A binder for this site has to reach hydrophobic side chains that lie among charged ones, while satisfying the backbone hydrogen bonds of an exposed strand edge. The target was a bacterial T6SS immunity protein Tdi1 C-terminal domain-containing protein, and the binder was a 63-residue minibinder. Every structure and binding effect described here was predicted by computation, not measured.

Target sequence: MRIIQEIKESWGWVGIDPIEIVGQNDFGNLMIEDSKGQYWRLCPEDVYCEVVAKNREDLDRLSTDQEFLEDWYMQALVEQANQHLGPLSEGDKYCLVTPGALGGEYAISNIKTAPLIELVRFSGDLANQIKDLPDGAQIQLKVVD

Starting binder: MKKIKVVEINGVPTHVIEMSLKLAEAMNGYLYDNLSEEERKELKREINEELAKEPGIKLVRRF

Modelled complex:
Amino acid sequence: MRIIQEIKESWGWVGIDPIEIVGQNDFGNLMIEDSKGQYWRLCPEDVYCEVVAKNREDLDRLSTDQEFLEDWYMQALVEQANQHLGPLSEGDKYCLVTPGALGGEYAISNIKTAPLIELVRFSGDLANQIKDLPDGAQIQLKVVD
Amino acid sequence: MKKIKVVEINGVPTHVIEMSLKLAEAMNGYLYDNLSEEERKELKREINEELAKEPGIKLVRRF
Repeated sequence: MRIIQEIKESWGWVGIDPIEIVGQNDFGNLMIEDSKGQYWRLCPEDVYCEVVAKNREDLDRLSTDQEFLEDWYMQALVEQANQHLGPLSEGDKYCLVTPGALGGEYAISNIKTAPLIELVRFSGDLANQIKDLPDGAQIQLKVVD
Repeated sequence: MKKIKVVEINGVPTHVIEMSLKLAEAMNGYLYDNLSEEERKELKREINEELAKEPGIKLVRRF
């Protein structure tokens, strides 16, 4: 419920109308059913939220695709994160300190933990802010209240 | 829709992207600490000083 509201607020601009989260990974990726029966992947670390299946049949087919599963689970990196940072506390996910869209490496030196709700919020705000910027645009992150 | 603030750093137009203090605290290991208001202000200042040292972050939009 609370996370659904945050998806609406931070990611609604992409056209998603979320009704249920049907899956998640340890980096806070969410598989989201929308009001039209479509399924979206919200990816905080690479800063996107896109339709990946048009209906449940397509989602089921995707769930047996080995290439998708490897990308979804990120098993090797999650294992490294678990060894380095320990297991996730409730409500927390692993995250990239510098997101992939901003050049961040998929490496343990760039991984921390943070609350899922904050990752969803930040990634949606970031995605919205950069959607019209050209590749190579110079960016400065600034912490605000 | 928030307006993107643009500042000039060393002659380069730079897009300022805001990050919540809660997220910054979590990433720096302070999620469950009871920081005073003054400690939070100092942490925010320190993080922003570190972020400002590397203004060359480039949008790559891949992965």

All substitutions were in the binder, and three-letter residue names belong to the target unless marked otherwise. At the start, the binder's second strand paired with the backbone from Gln138 to Val144, its first helix lay against Glu118 and Phe122, and its C-terminal loop ran past Leu102, Ile130 and Leu133. Each mutant was compared with the parent sequence, the best design up to that point.

## Positions 21, 57 and 59

Changing leucine 21 to isoleucine, isoleucine 57 to alanine and leucine 59 to isoleucine left computed binding about level, and the parent sequence stayed. Alanine 57 lost the packing against Leu102 and Ile139, but isoleucine 59 reached Ile139, perhaps compensating. Isoleucine 21 still rested on Val143, and all three positions kept their backbone hydrogen bonds.

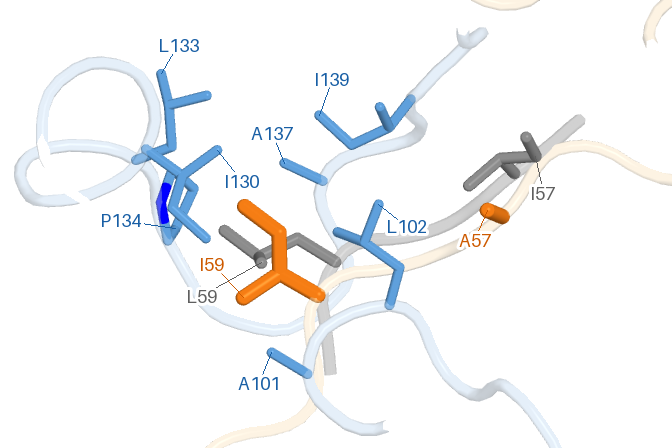
Leucine 59 to isoleucine and isoleucine 57 to alanine near Ile130, Leu133 and Ile139, with old side chains gray, new ones orange and target residues blue. Here and below, any dashes link polar atoms that lie close in one sampled model; a bond that most other predictions lack is treated as absent in the text.

## Positions 12, 23 and 52

The mutant with valine 12 to tyrosine, leucine 23 to aspartate and alanine 52 to glutamine ranked worse and was dropped. Aspartate 23, in the first helix, formed a salt bridge with Arg121, but put a negative charge near Asp125 and beside the nonpolar Phe122, a plausible cost. Tyrosine 12 lost valine's packing on Gln138, while position 52 remained peripheral.

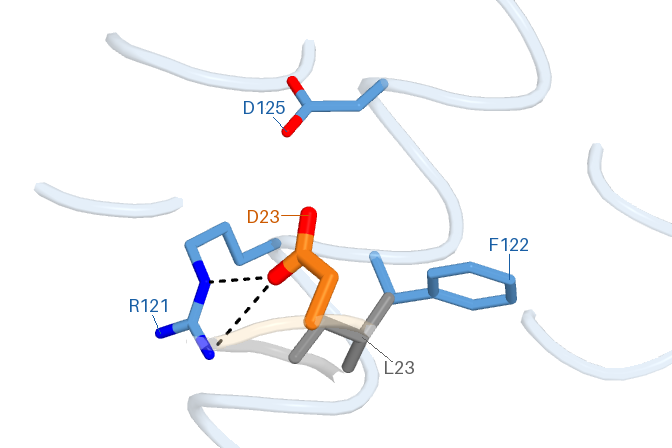
Leucine 23 to aspartate beside Arg121, Phe122 and Asp125, with the old binder laid onto the new pose.

## Positions 9, 12 and 22

Computed binding went down with isoleucine 9 to valine, valine 12 to asparagine and lysine 22 to tyrosine, so none was kept. Position 9 hardly met the target either way. Asparagine 12 and tyrosine 22 fell away from Gln138 and Glu118, respectively. Removing a positive charge near that glutamate may have contributed, as may the lost salt bridge between binder Lys44 and Asp145.

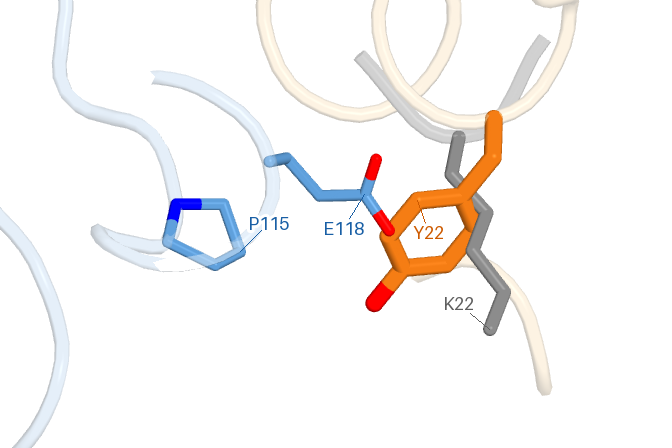
Lysine 22 to tyrosine near Pro115 and Glu118.

## Positions 4, 48 and 61

With isoleucine 4 to methionine, asparagine 48 to tyrosine and arginine 61 to tyrosine, the mutant ranked far worse and was discarded. It could not be placed reliably on the target, so only the old contacts offer clues. Isoleucine 4 had touched Gln129, and asparagine 48 had hydrogen-bonded to the Val143 backbone. Arginine 61 had bonded to the backbone of Ile130 and Leu133 and paired with Asp135, a combination tyrosine is poorly equipped to reproduce.

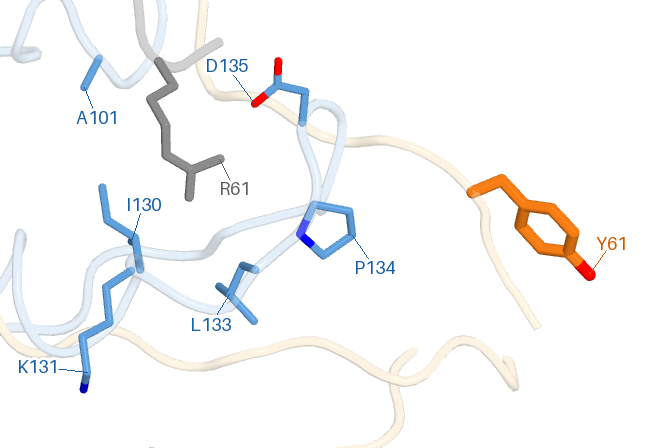
Arginine 61 to tyrosine near Ile130, Leu133 and Asp135, with the mutant laid onto the earlier design's pose.

## Positions 15 and 57

Histidine 15 to tyrosine with isoleucine 57 to leucine was predicted to bind better, and this became the parent sequence. On the pairing strand, tyrosine kept the contact with Leu133 and extended to Ala137. In the loop, leucine stayed on Ile139 and exchanged Leu102 for Thr98 and Leu141. Either substitution could have helped by covering more nonpolar surface.

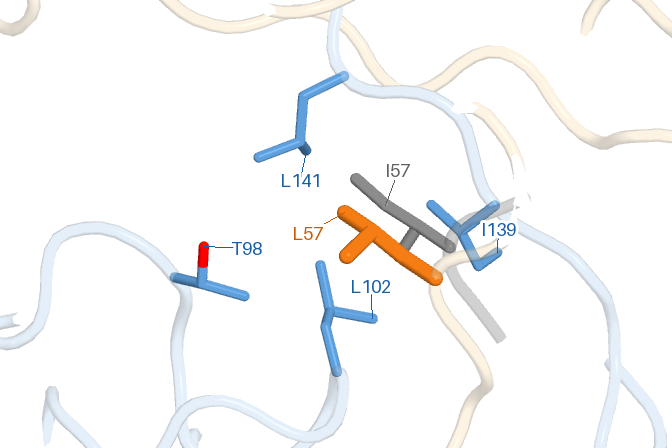
Isoleucine 57 to leucine among Thr98, Leu102, Ile139 and Leu141.

## Positions 15, 48 and 59

Computed binding fell sharply for tyrosine 15 to methionine, asparagine 48 to leucine and leucine 59 to phenylalanine, and the mutant was set aside. No dependable complex emerged. Leucine cannot supply the side-chain hydrogen bond that asparagine 48 made from the second helix to Val143, and phenylalanine may have been too bulky where leucine 59 met Ile130 and Leu133. Methionine also removed the ring lying on Leu133 and Ala137.

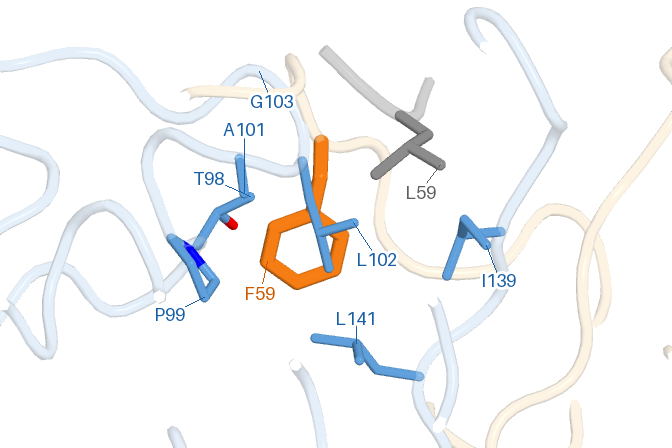
Leucine 59 to phenylalanine near Leu102, Ile139 and Leu141, with the mutant laid onto the earlier design's pose.

## Positions 51 and 57

Leucine 51 to alanine plus leucine 57 to alanine gave what was expected to be a weaker binder, and the parent sequence stood. Both leucines had packed against Leu141, and neither alanine did. Position 57 also lost its side-chain contacts with Thr98 and Ile139, although it picked up Leu102. Since an earlier mutant had tolerated alanine 57, the shortening at 51, or uncovering Leu141 from both sides, was the likelier cause.

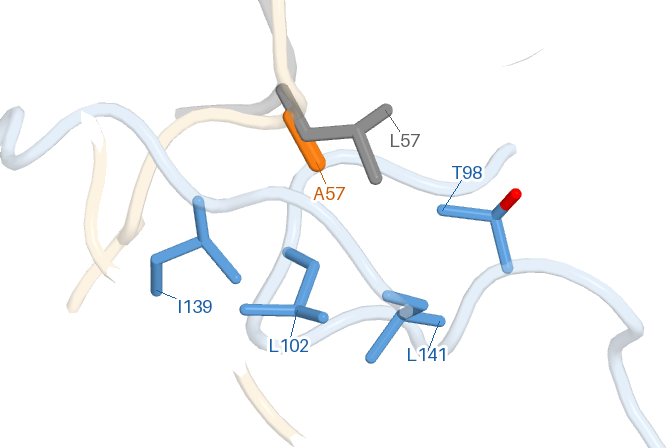
Leucine 57 to alanine near Thr98, Leu102, Ile139 and Leu141.

## Positions 23 and 61

The pairing of leucine 23 to phenylalanine with arginine 61 to lysine ranked better and was carried forward. Where leucine had touched only Phe122, the larger ring also reached Glu118 and Leu119. Lysine 61 gave up the Asp135 salt bridge but hydrogen-bonded to the backbone of Lys131 and Leu133. Carbonyls at the end of a helix generally welcome a positive donor, which may explain why lysine could stand in for arginine.

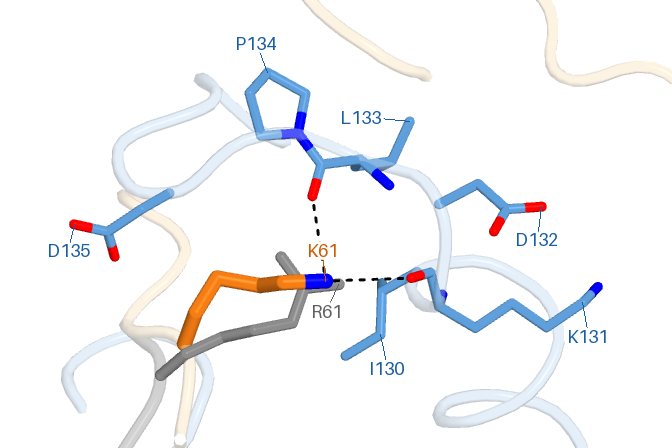
Arginine 61 to lysine beside the target stretch from Ile130 to Asp135.

## Positions 58, 61 and 62

The mutant carrying lysine 58 to alanine, lysine 61 to leucine and arginine 62 to lysine was predicted to bind worse and was not kept. Leucine 61 still touched Asp135 but had no donor for the Lys131 and Leu133 backbone, a likely penalty. Alanine 58 lost a hydrogen bond to Gln138. Position 62 left Tyr48 and swapped its salt bridge from Glu50 to Asp46.

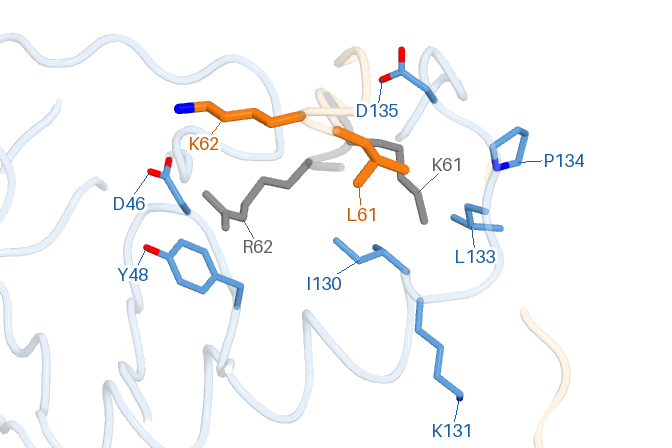
Lysine 61 to leucine and arginine 62 to lysine, with Asp46, Tyr48, Lys131, Leu133 and Asp135.

## Positions 12, 54 and 59

Valine 12 to isoleucine, glutamate 54 to glutamine and leucine 59 to alanine together lowered computed binding, leaving the parent sequence in place. Isoleucine 12 packed on Gln138 as valine had, and position 54 stayed at the margin. The clearest loss was at 59, where alanine kept the backbone hydrogen bonds but no longer reached Ile130, Leu133 or Ala137 with its side chain.

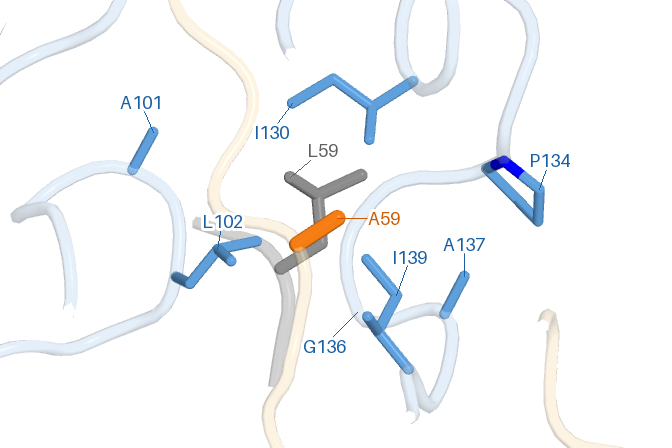
Leucine 59 to alanine near Leu102, Ile130, Ala137 and Ile139.

## Positions 51 and 57 again

Combining leucine 51 to alanine with leucine 57 to isoleucine produced a mutant that ranked far worse and was rejected. Isoleucine held Leu102 and Ile139 but not Thr98 or Leu141, and alanine 51 only grazed Leu141. Both mutants with alanine 51 had thus uncovered Leu141, although the contacts did not explain why this drop was larger.

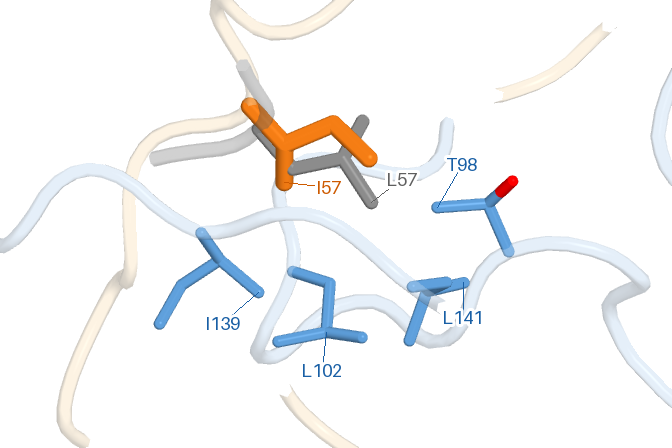
Leucine 57 to isoleucine among Thr98, Leu102, Ile139 and Leu141.

## Positions 20, 54 and 60

Computed binding went up with serine 20 to proline, glutamate 54 to glutamine and valine 60 to lysine, and all three entered the parent sequence. Proline, just before the first helix, brought a nonpolar ring onto Phe122, where serine had made little contact. Lysine 60 kept the backbone bond to Ala101 and added packing on Ala101 and Gly103. Glutamine 54 remained marginal, so the added packing seemed the more probable source of the gain.

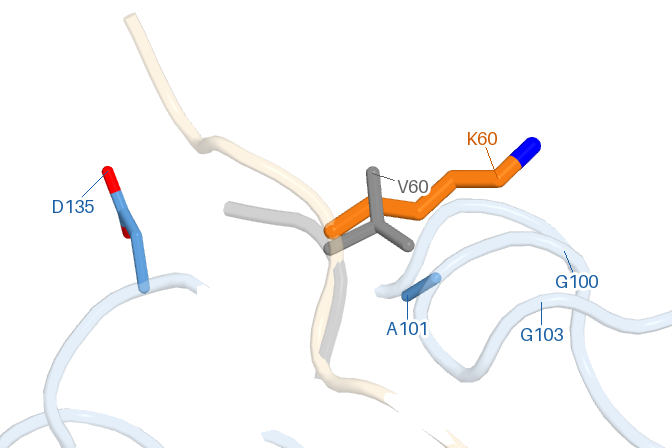
Valine 60 to lysine near Gly100, Ala101, Gly103 and Asp135.

## Positions 32 and 62

Tyrosine 32 to leucine with arginine 62 to leucine ranked about the same, and neither was adopted. Position 32 lost only a glancing contact with Pro115. Arginine 62, which by then bonded to the Ile130 and Leu133 backbone and to Asp135, gave way to a leucine resting on Asp46. Binder Lys61 gained a hydrogen bond to the Lys131 backbone, possibly offsetting that loss.

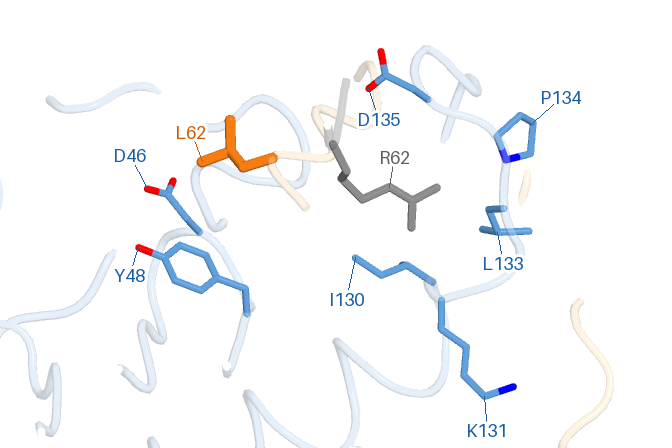
Arginine 62 to leucine, with Asp46, Tyr48, Ile130, Leu133 and Asp135.

## Positions 13, 15 and 31

Predicted binding hardly moved after proline 13 to arginine, tyrosine 15 to phenylalanine and leucine 31 to valine, and the parent sequence was retained. Phenylalanine covered Leu133 and Ala137 just as tyrosine had, suggesting that the hydroxyl was dispensable. Position 13 still only brushed Gln138, and valine 31 kept the contact with Pro115.

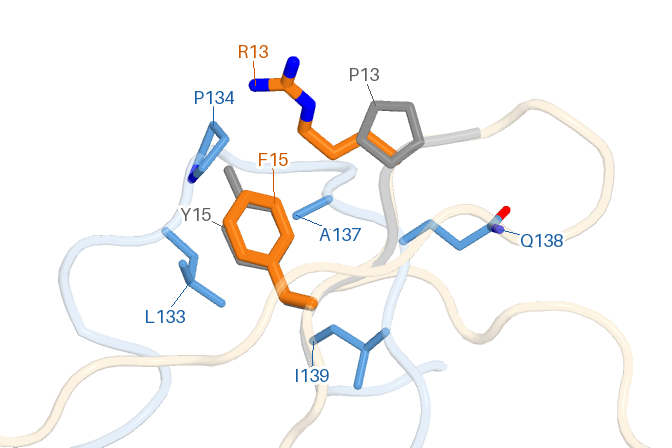
Tyrosine 15 to phenylalanine and proline 13 to arginine near Leu133, Ala137 and Gln138.

## Positions 12, 55 and 62

The mutant with valine 12 to isoleucine, proline 55 to leucine and arginine 62 to lysine was expected to be a stronger binder and became the parent sequence. Isoleucine 12 stayed on Gln138, position 55 had no stable contact before or after, and lysine 62 left the Asp135 region for Asp46 and Tyr48. These contacts gave no clear reason for the gain. Isoleucine 12 and lysine 62 had each appeared in a mutant that ranked worse, so context probably mattered.

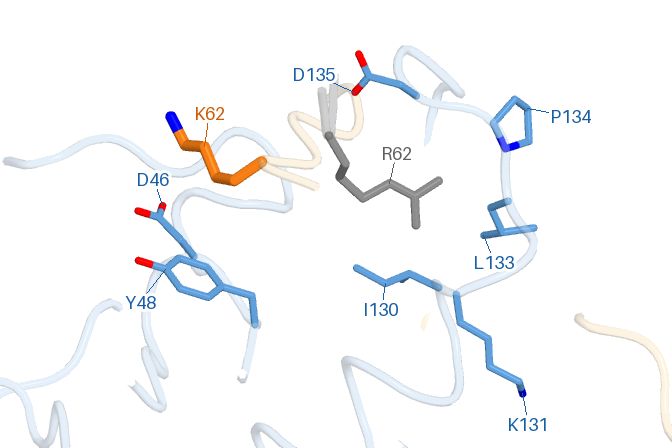
Arginine 62 to lysine, with Asp46, Tyr48, Leu133 and Asp135.

## Positions 57, 59 and 60

Leucine 57 to valine, leucine 59 to tryptophan and lysine 60 to histidine made a mutant predicted to bind worse, which was not taken forward. The loop shifted register: valine 57 left Ile139 for Leu102 and Gly103, tryptophan 59 took over the backbone bond to Ala101, and histidine 60 moved to Asp135. Leucine 59's hydrophobic contacts vanished, as did binder Lys61's bonds to Ile130 and Lys131. Tryptophan may have been too large for leucine's place.

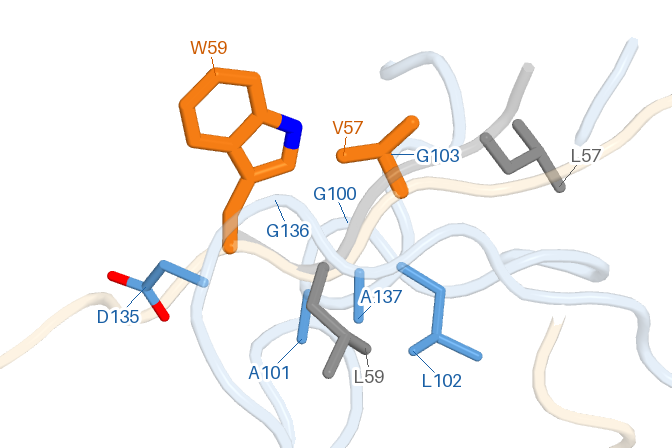
Leucine 59 to tryptophan and leucine 57 to valine near Ala101, Leu102, Gly103 and Gly136.

## The final design

The best design was the mutant that introduced isoleucine 12, leucine 55 and lysine 62. It also inherited tyrosine 15, proline 20, phenylalanine 23, glutamine 54, leucine 57, lysine 60 and lysine 61. It ranked far better than the start, and its interface was predicted with confidence.

Final binder: MKKIKVVEINGIPTYVIEMPLKFAEAMNGYLYDNLSEEERKELKREINEELAKQLGLKLKKKF

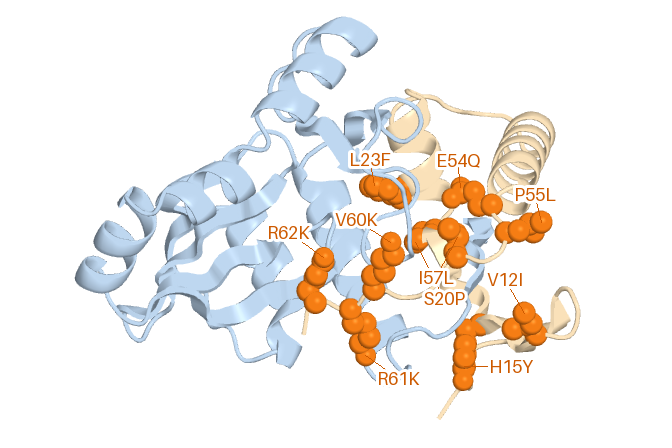
The whole final complex, with the target pale blue, the binder pale orange and side chains that differ from the start as orange spheres.

## What the target wants

The predictions favored a strand paired along Gln138 to Val144, with binder Ile17 and Met19 on the neighboring hydrophobic surface and an aromatic ring at 15 over Leu133 and Ala137. Around Phe122, they favored nonpolar rings, with proline at 20 and phenylalanine at 23. The second helix did best with asparagine 48 bonding to the Val143 backbone and leucine 51 covering Leu141. In the loop, the preferred residues were leucine at 57, leucine or isoleucine at 59, and a positive hydrogen-bond donor at 61 facing the backbone from Ile130 to Leu133.

The predictions argued against aspartate at 23, hydrophobic or aromatic replacements at 48 and 61, alanine at 51, and either alanine or a large aromatic at 59. Because substitutions were always tested together, each of these preferences is an inference from combined mutants.